# Side-chain changes in a minibinder for a Bacillales NUDIX protein

This site on a NUDIX domain-containing protein from Bacillales posed a mixed chemical problem. Aromatic side chains on its loops offered nonpolar surface, but they lay among lysines, carboxylates and backbone groups that are costly to strip of water without a polar partner.

Target sequence: MMKKLSAGLVLTAGEKFLGCHSTGNWFYDLPKGEVGPDEDPKETCIREAKEETDLDLSEHDLIDIGVFDYNPKKNLHLFLAKVEEFPPVDAMSCSSCFIHPYSKKETMEVDGYNYISFSEKEKFLTKNMAKVLDKVEQIVINKKSGD

Starting binder, a 63-residue helical protein: QTKEDSVREHLDLFAEVMAEFAEEEAEPFIEEIERIVEEAKTLDELRFRLLTMYDYWKRALER

Here is the predicted structure of the unmutated complex.
Amino acid sequence: MMKKLSAGLVLTAGEKFLGCHSTGNWFYDLPKGEVGPDEDPKETCIREAKEETDLDLSEHDLIDIGVFDYNPKKNLHLFLAKVEEFPPVDAMSCSSCFIHPYSKKETMEVDGYNYISFSEKEKFLTKNMAKVLDKVEQIVINKKSGD
Amino acid sequence: QTKEDSVREHLDLFAEVMAEFAEEEAEPFIEEIERIVEEAKTLDELRFRLLTMYDYWKRALER
Repeated sequence: MMKKLSAGLVLTAGEKFLGCHSTGNWFYDLPKGEVGPDEDPKETCIREAKEETDLDLSEHDLIDIGVFDYNPKKNLHLFLAKVEEFPPVDAMSCSSCFIHPYSKKETMEVDGYNYISFSEKEKFLTKNMAKVLDKVEQIVINKKSGD
Repeated sequence: QTKEDSVREHLDLFAEVMAEFAEEEAEPFIEEIERIVEEAKTLDELRFRLLTMYDYWKRALER
């Protein structure tokens, strides 16, 4: 059976990346979501970033950094957004929601934001995502050091 | 409902969720379950918090 594909965003100024707190869970995640039937992965990344953070990356120079094994059911196609300064987290919001099965209340997929250091990522991420971000960190370092 | 009944329900749900993931992801999840077990004051609260947590984790994995 073929793995499903999600696309996601690595927003970084070099040493840190944007994490989105997964509502109800102990861990942070990247802005990401499953690639739709009529989308390419870059379109998915832009749409999910808008839905989960309210950031509009449609005009940003997104760098395709490839497809990663993420977990047994899913591959992850990542795009890198390099910034000189981080957008303020207090301007971010999530418009992607679900109905909580027990409270019956509308609940956002993302309920917090943090700029997480690559050096501390294991404290914030699942093991699967941390392994992906180990590889991403090397890509970010290589793009910086070439300057 | 007894603590045994709640533990049995938890194990069934844990097994269902973990069938979707590699076993090495389990430790932080188990730690969260243990915290809920320590904090809950009633079996209804325990069940509600565990089921809610499983639903949240399952939704995150589908993203």

All structures were computed, and each change in binding was judged from the predicted interface, with nothing measured in the lab. Each mutant was compared with the parent sequence, meaning the best design up to that point.

## E20L/P28R

Binder Glu20, in helix 1, grazed target Lys73, and binder Pro28, in helix 2, lay against target Trp26. The mutant came out ahead in the prediction, and both changes were kept. Leu20 rested on the target's Pro72 and Lys73 and made a backbone hydrogen bond to its Asn128, while Arg28 stayed on the tryptophan. Better nonpolar contact may have outweighed a lost salt bridge from binder Glu24 to target Lys131, though neither change was tested alone.

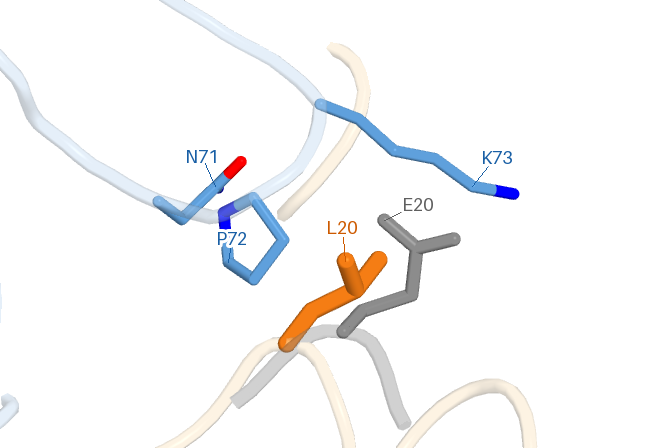
E20L beside target Asn71, Pro72 and Lys73, with the old side chain gray, the new one orange and target residues blue. Here and below, any dashes link polar atoms that lie close in one sampled model; the text counts only contacts that most of the models share.

## R49D

Binder Arg49, in helix 3, had no lasting contact with the target. Reversing its charge left predicted binding about level, and the parent sequence stayed. Asp49 found no partner either, which probably explains the indifference.

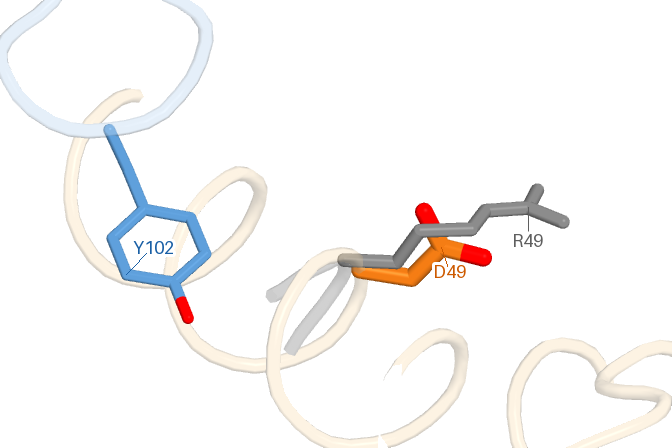
R49D shown with target Tyr102.

## T52R/E62D

In helix 3, binder Thr52 touched target His100, and the backbone of binder Glu62 hydrogen-bonded to target Lys74. This mutant was expected to be a far weaker binder and was dropped. It could not be placed reliably on the target. Arginine may have been too bulky beside the histidine, but the two changes were not separated.

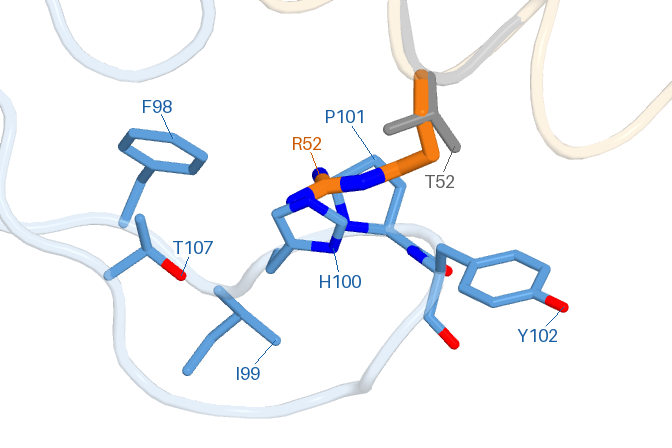
T52R overlaid near target Phe98, His100 and Tyr102.

## F48L/R49V

Binder Phe48, in helix 3, leaned on target Tyr102, while its neighbor Arg49 had no steady partner. The pair came out behind in the prediction and was not kept. Leu48 still met the tyrosine, Val49 stayed free, and binder Trp57 gained a hydrogen bond to target Asn25. These contacts did not explain the decline.

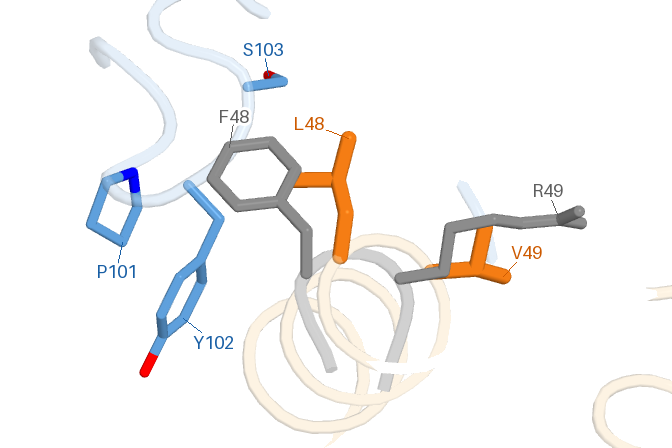
F48L/R49V with target Pro101, Tyr102 and Ser103.

## D55M/A60H

Further along helix 3, binder Asp55 touched target Pro101, and binder Ala60 sat against target Phe27. A weaker binder was expected, so the parent sequence stood. Met55 reached target Phe98 as well as the proline, but His60 left Phe27 and only brushed target Lys74. The binder shifted, gaining contacts with target Trp26 and Tyr102 while its Tyr56 lost target Thr23, Gly24 and Asn25. Histidine plausibly did not fit where alanine had.

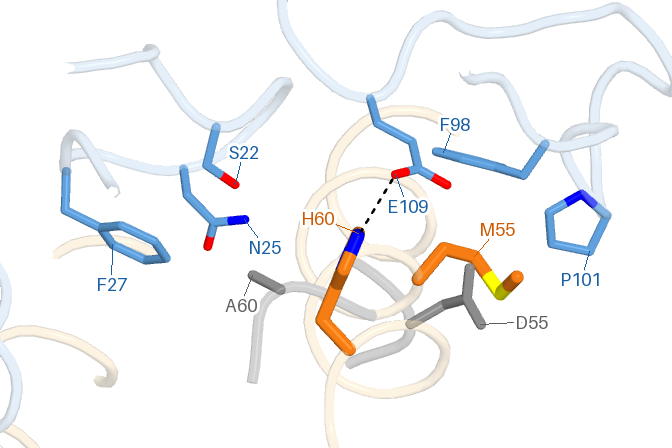
D55M/A60H with target Asn25, Phe27, Phe98 and Pro101.

## L20M/A60P

Binder Leu20 lay on target Pro72 and Lys73, and binder Ala60 on target Phe27. The prediction put this mutant far behind, and it was discarded. No dependable bound arrangement emerged. Proline lacks the backbone NH that a helix needs, so distortion of helix 3 was the likelier cause.

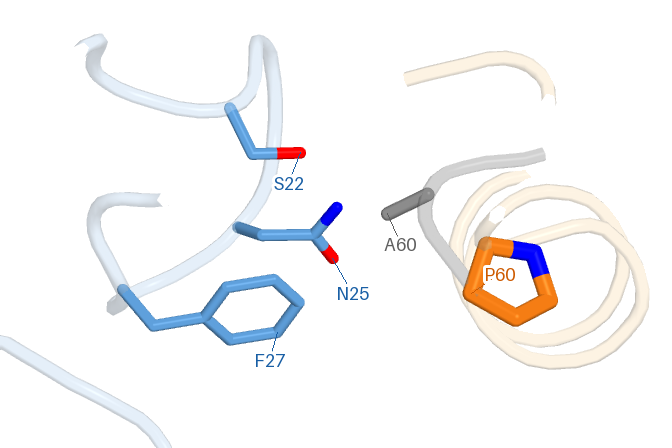
A60P overlaid near target Ser22, Asn25 and Phe27.

## E25D

Binder Glu25, in helix 2, touched target Trp26, Thr126 and Lys127 and hydrogen-bonded to that lysine's backbone. The mutant was expected to be a stronger binder and became the parent sequence. Asp25 kept the threonine contact and the hydrogen bond, although binder Leu20 lost its backbone bond to target Asn128. The shorter side chain may have held its carboxylate in place at less cost in flexibility.

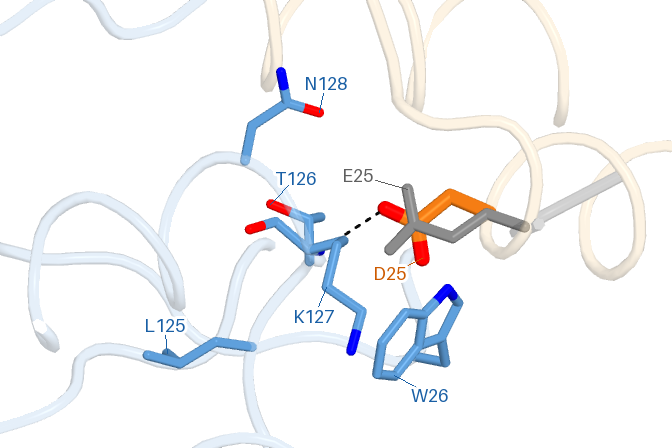
E25D with target Trp26, Thr126, Lys127 and Asn128.

## L20K/E24M/L51K

These changes spanned all three helices: binder Leu20 touched target Lys73, Glu24 skimmed target Lys127, and Leu51 rested on target Tyr102. Together they came out far behind in the prediction and were rejected. The binding mode was left uncertain. Replacing two nonpolar contacts with positive charges, one beside a target lysine, was a plausible cause.

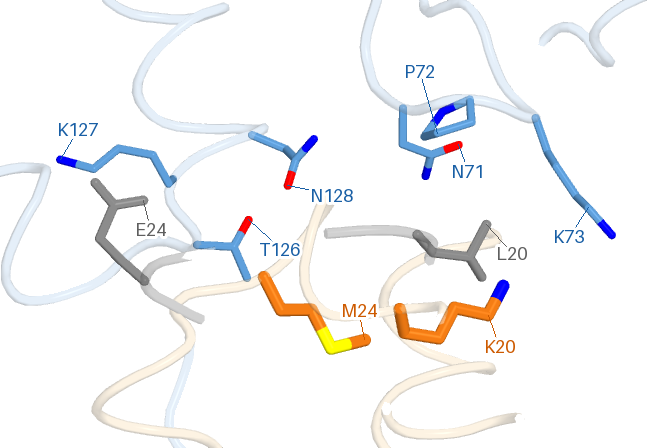
L20K/E24M overlaid near target Pro72, Lys73 and Lys127.

## D25S/R28K

Binder Asp25 contacted target Thr126 and the backbone of target Lys127, while binder Arg28 lay on target Trp26. The result was expected to be a much weaker binder and was set aside. Lys28 still met the tryptophan, but Ser25 made only glancing contacts, and binder Ala22 lost its hold on target Lys127 and Asn128. Removing the carboxylate may have loosened this region, though the lysine could also have contributed.

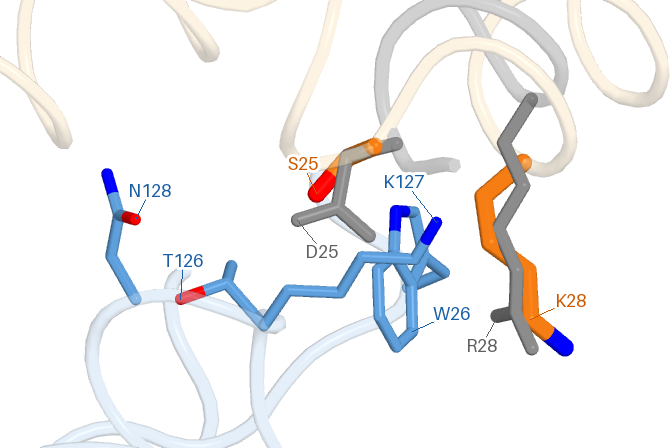
D25S/R28K with target Trp26, Thr126, Lys127 and Asn128.

## Y56N

Binder Tyr56, in helix 3, touched target Thr23, Gly24, His100 and Thr107, with a backbone hydrogen bond to target Asn25. Asparagine came out ahead in the prediction and was carried forward. It kept the glycine contact and the backbone bond, and hydrogen-bonded to the histidine. Binder Glu9 and Leu13 also reached target Tyr102. A compact amide probably suited these polar surroundings better than a large ring.

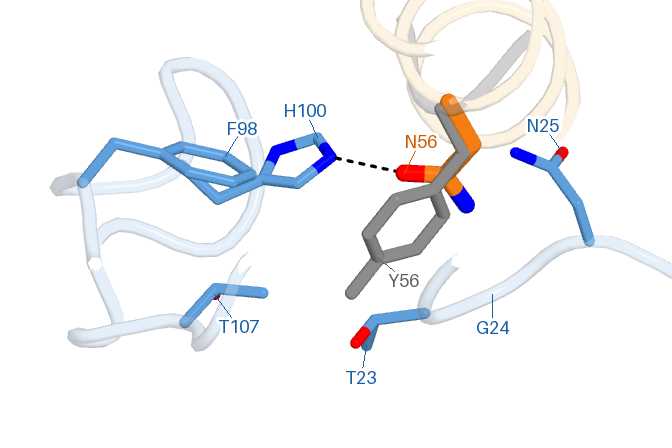
Y56N with target Thr23, Gly24, Asn25 and His100.

## F48E

Binder Phe48 now lay against target Tyr102 and Ser103. With glutamate there, the prediction was essentially a tie, and the parent sequence was retained. Glu48 touched only the serine, and binder Glu9 and Leu13 left the tyrosine. Gains elsewhere, including a salt bridge from binder Arg59 to target Glu109, may have offset those losses.

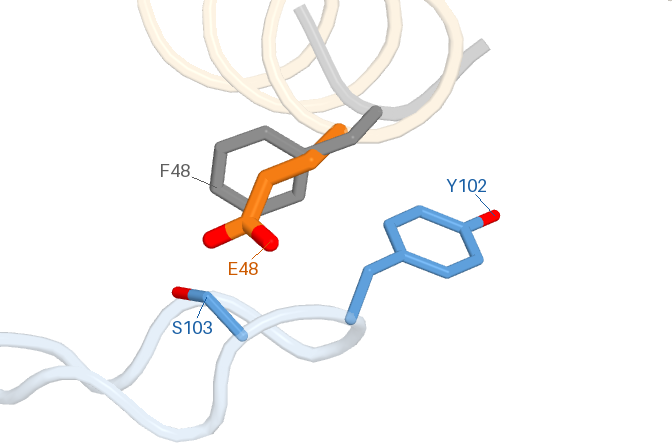
F48E with target Tyr102 and Ser103.

## F21M/L51F

Binder Phe21, in a loop, lightly touched target Asn128, and binder Leu51 contacted target Tyr102. This pair was expected to give a stronger binder, and both changes were adopted. Met21 remained marginal, whereas Phe51 covered target Pro101 as well as Tyr102. Binder Trp57 gained target Thr126, while binder Glu9 and Leu13 lost the tyrosine. The ring's broader contact was the likelier benefit, though it was not isolated.

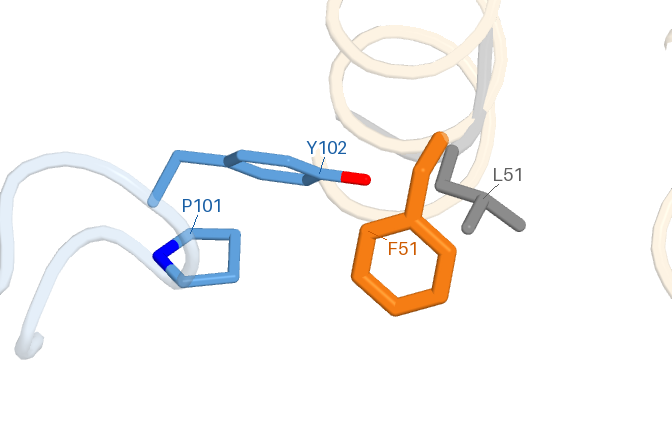
L51F with target Pro101 and Tyr102.

## R28H

Binder Arg28 rested against target Trp26. Histidine fell behind in the prediction, so arginine stayed. His28 still touched the tryptophan and binder Asp55 gained target His100, but binder Trp57 lost target Thr126. A long cation may suit the indole ring better than a shorter, mostly neutral side chain.

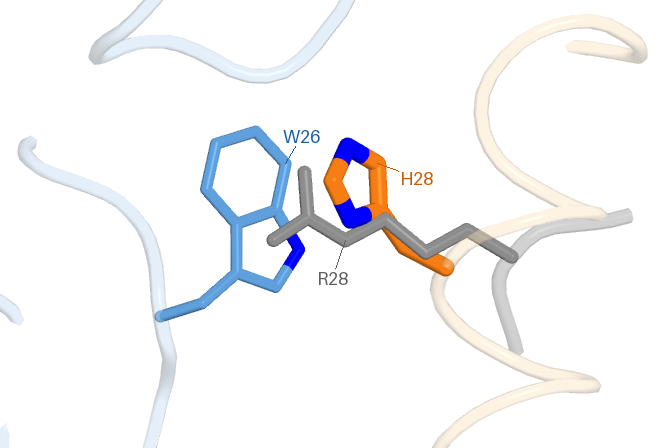
R28H with target Trp26.

## L20M

Binder Leu20 sat on target Pro72 and Lys73. The mutant was expected to bind about as well as the parent sequence, which was kept. Met20 touched only the lysine, apparently an adequate nonpolar substitute. This pointed to proline as the main problem in L20M/A60P, although the background had since changed.

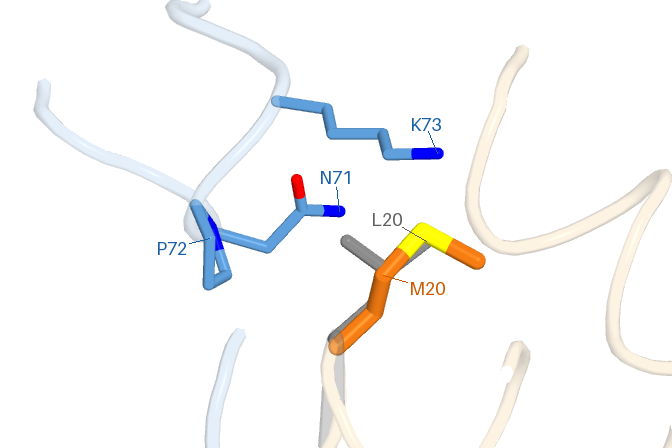
L20M with target Asn71, Pro72 and Lys73.

## S6V/F48E/D55F

Binder Ser6, in helix 1, had no stable target contact, Phe48 touched target His100 and Tyr102, and Asp55 touched target Pro101. The prediction placed this mutant ahead, and all three changes were kept. Val6 made no steady contact, Glu48 met the tyrosine, and Phe55 spanned target Phe98 and Pro101. Binder Arg59 gained a salt bridge to target Glu109. Since F48E alone had been neutral earlier, the new ring on nonpolar surface was a plausible but unproven source of the gain.

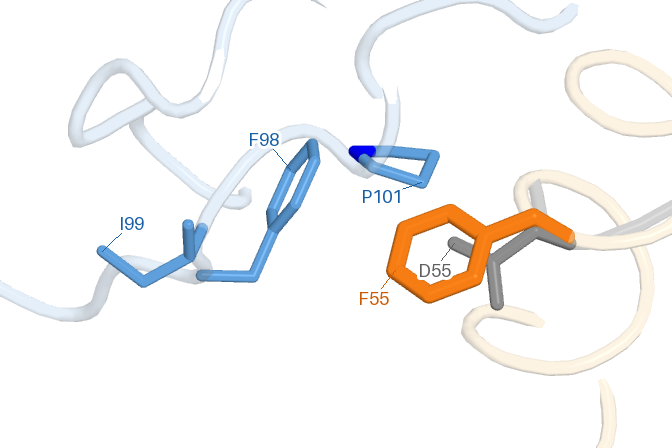
D55F with target Phe98, Ile99 and Pro101.

## E24L/R59F/R63Y

All three binder residues formed salt bridges: Glu24 with target Lys127, Arg59 with target Glu109, and the terminal Arg63 with target Asp29 and Glu52. Both arginines also hydrogen-bonded to target backbone. The mutant was expected to be a far weaker binder and was not kept. Leu24 lost steady contact, Phe59 lay on target Phe98 and Glu109, and Tyr63 merely skimmed target Gly33, Glu34 and Lys74. Uncharged side chains probably could not replace the polar network, though each one's share was unknown.

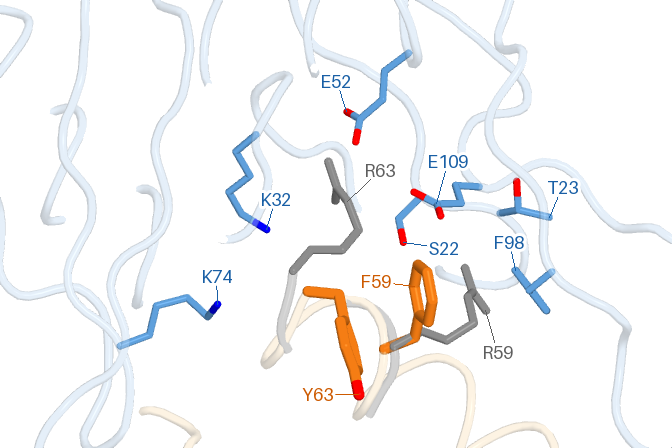
R59F/R63Y with target Lys32, Glu52, Phe98 and Glu109.

## S6V/E20L/F21M/E25D/P28R/F48E/L51F/D55F/Y56N combined

The best design carried these nine changes. It came out far ahead of the starting binder in the prediction, and its interface was modelled with confidence.

Final sequence: QTKEDVVREHLDLFAEVMALMAEEDAERFIEEIERIVEEAKTLDELRERLFTMYFNWKRALER

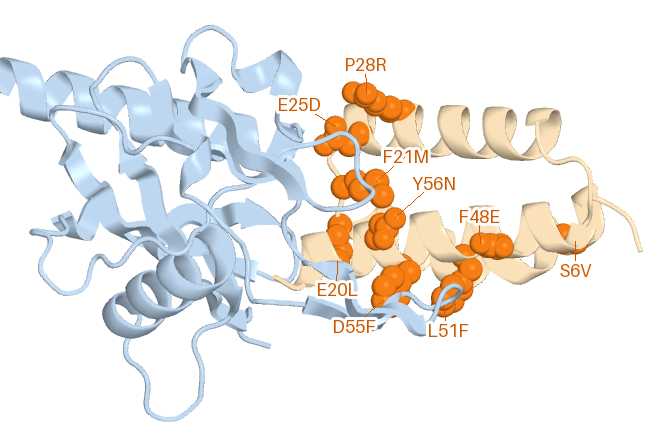
The whole complex, with the target pale blue, the binder pale orange and side chains that differ from the start as orange spheres.

The predictions favored a binder whose helix 3 carried much of the interface. Phenylalanines at binder positions 51 and 55 covered target Phe98, Pro101 and Tyr102. A compact amide at 56 suited the target's Gly24 and Asn25 loop, while binder Trp57 and the small Ala60 met target Phe27. Arginines at 59 and 63 paired with target carboxylates.

Elsewhere on the binder, the predictions favored leucine or methionine at 20, acids at 24 and 25 near target Lys127 (aspartate over glutamate at 25), and arginine at 28 against target Trp26. Positions 48 and 49 tolerated acidic residues.

They disfavored histidine at binder position 28, proline or histidine at 60, lysine at 20 or 51, arginine at 52, serine at 25, and removal of the salt bridges. All but the first of these warnings came from combined changes, so they are less certain for any single position.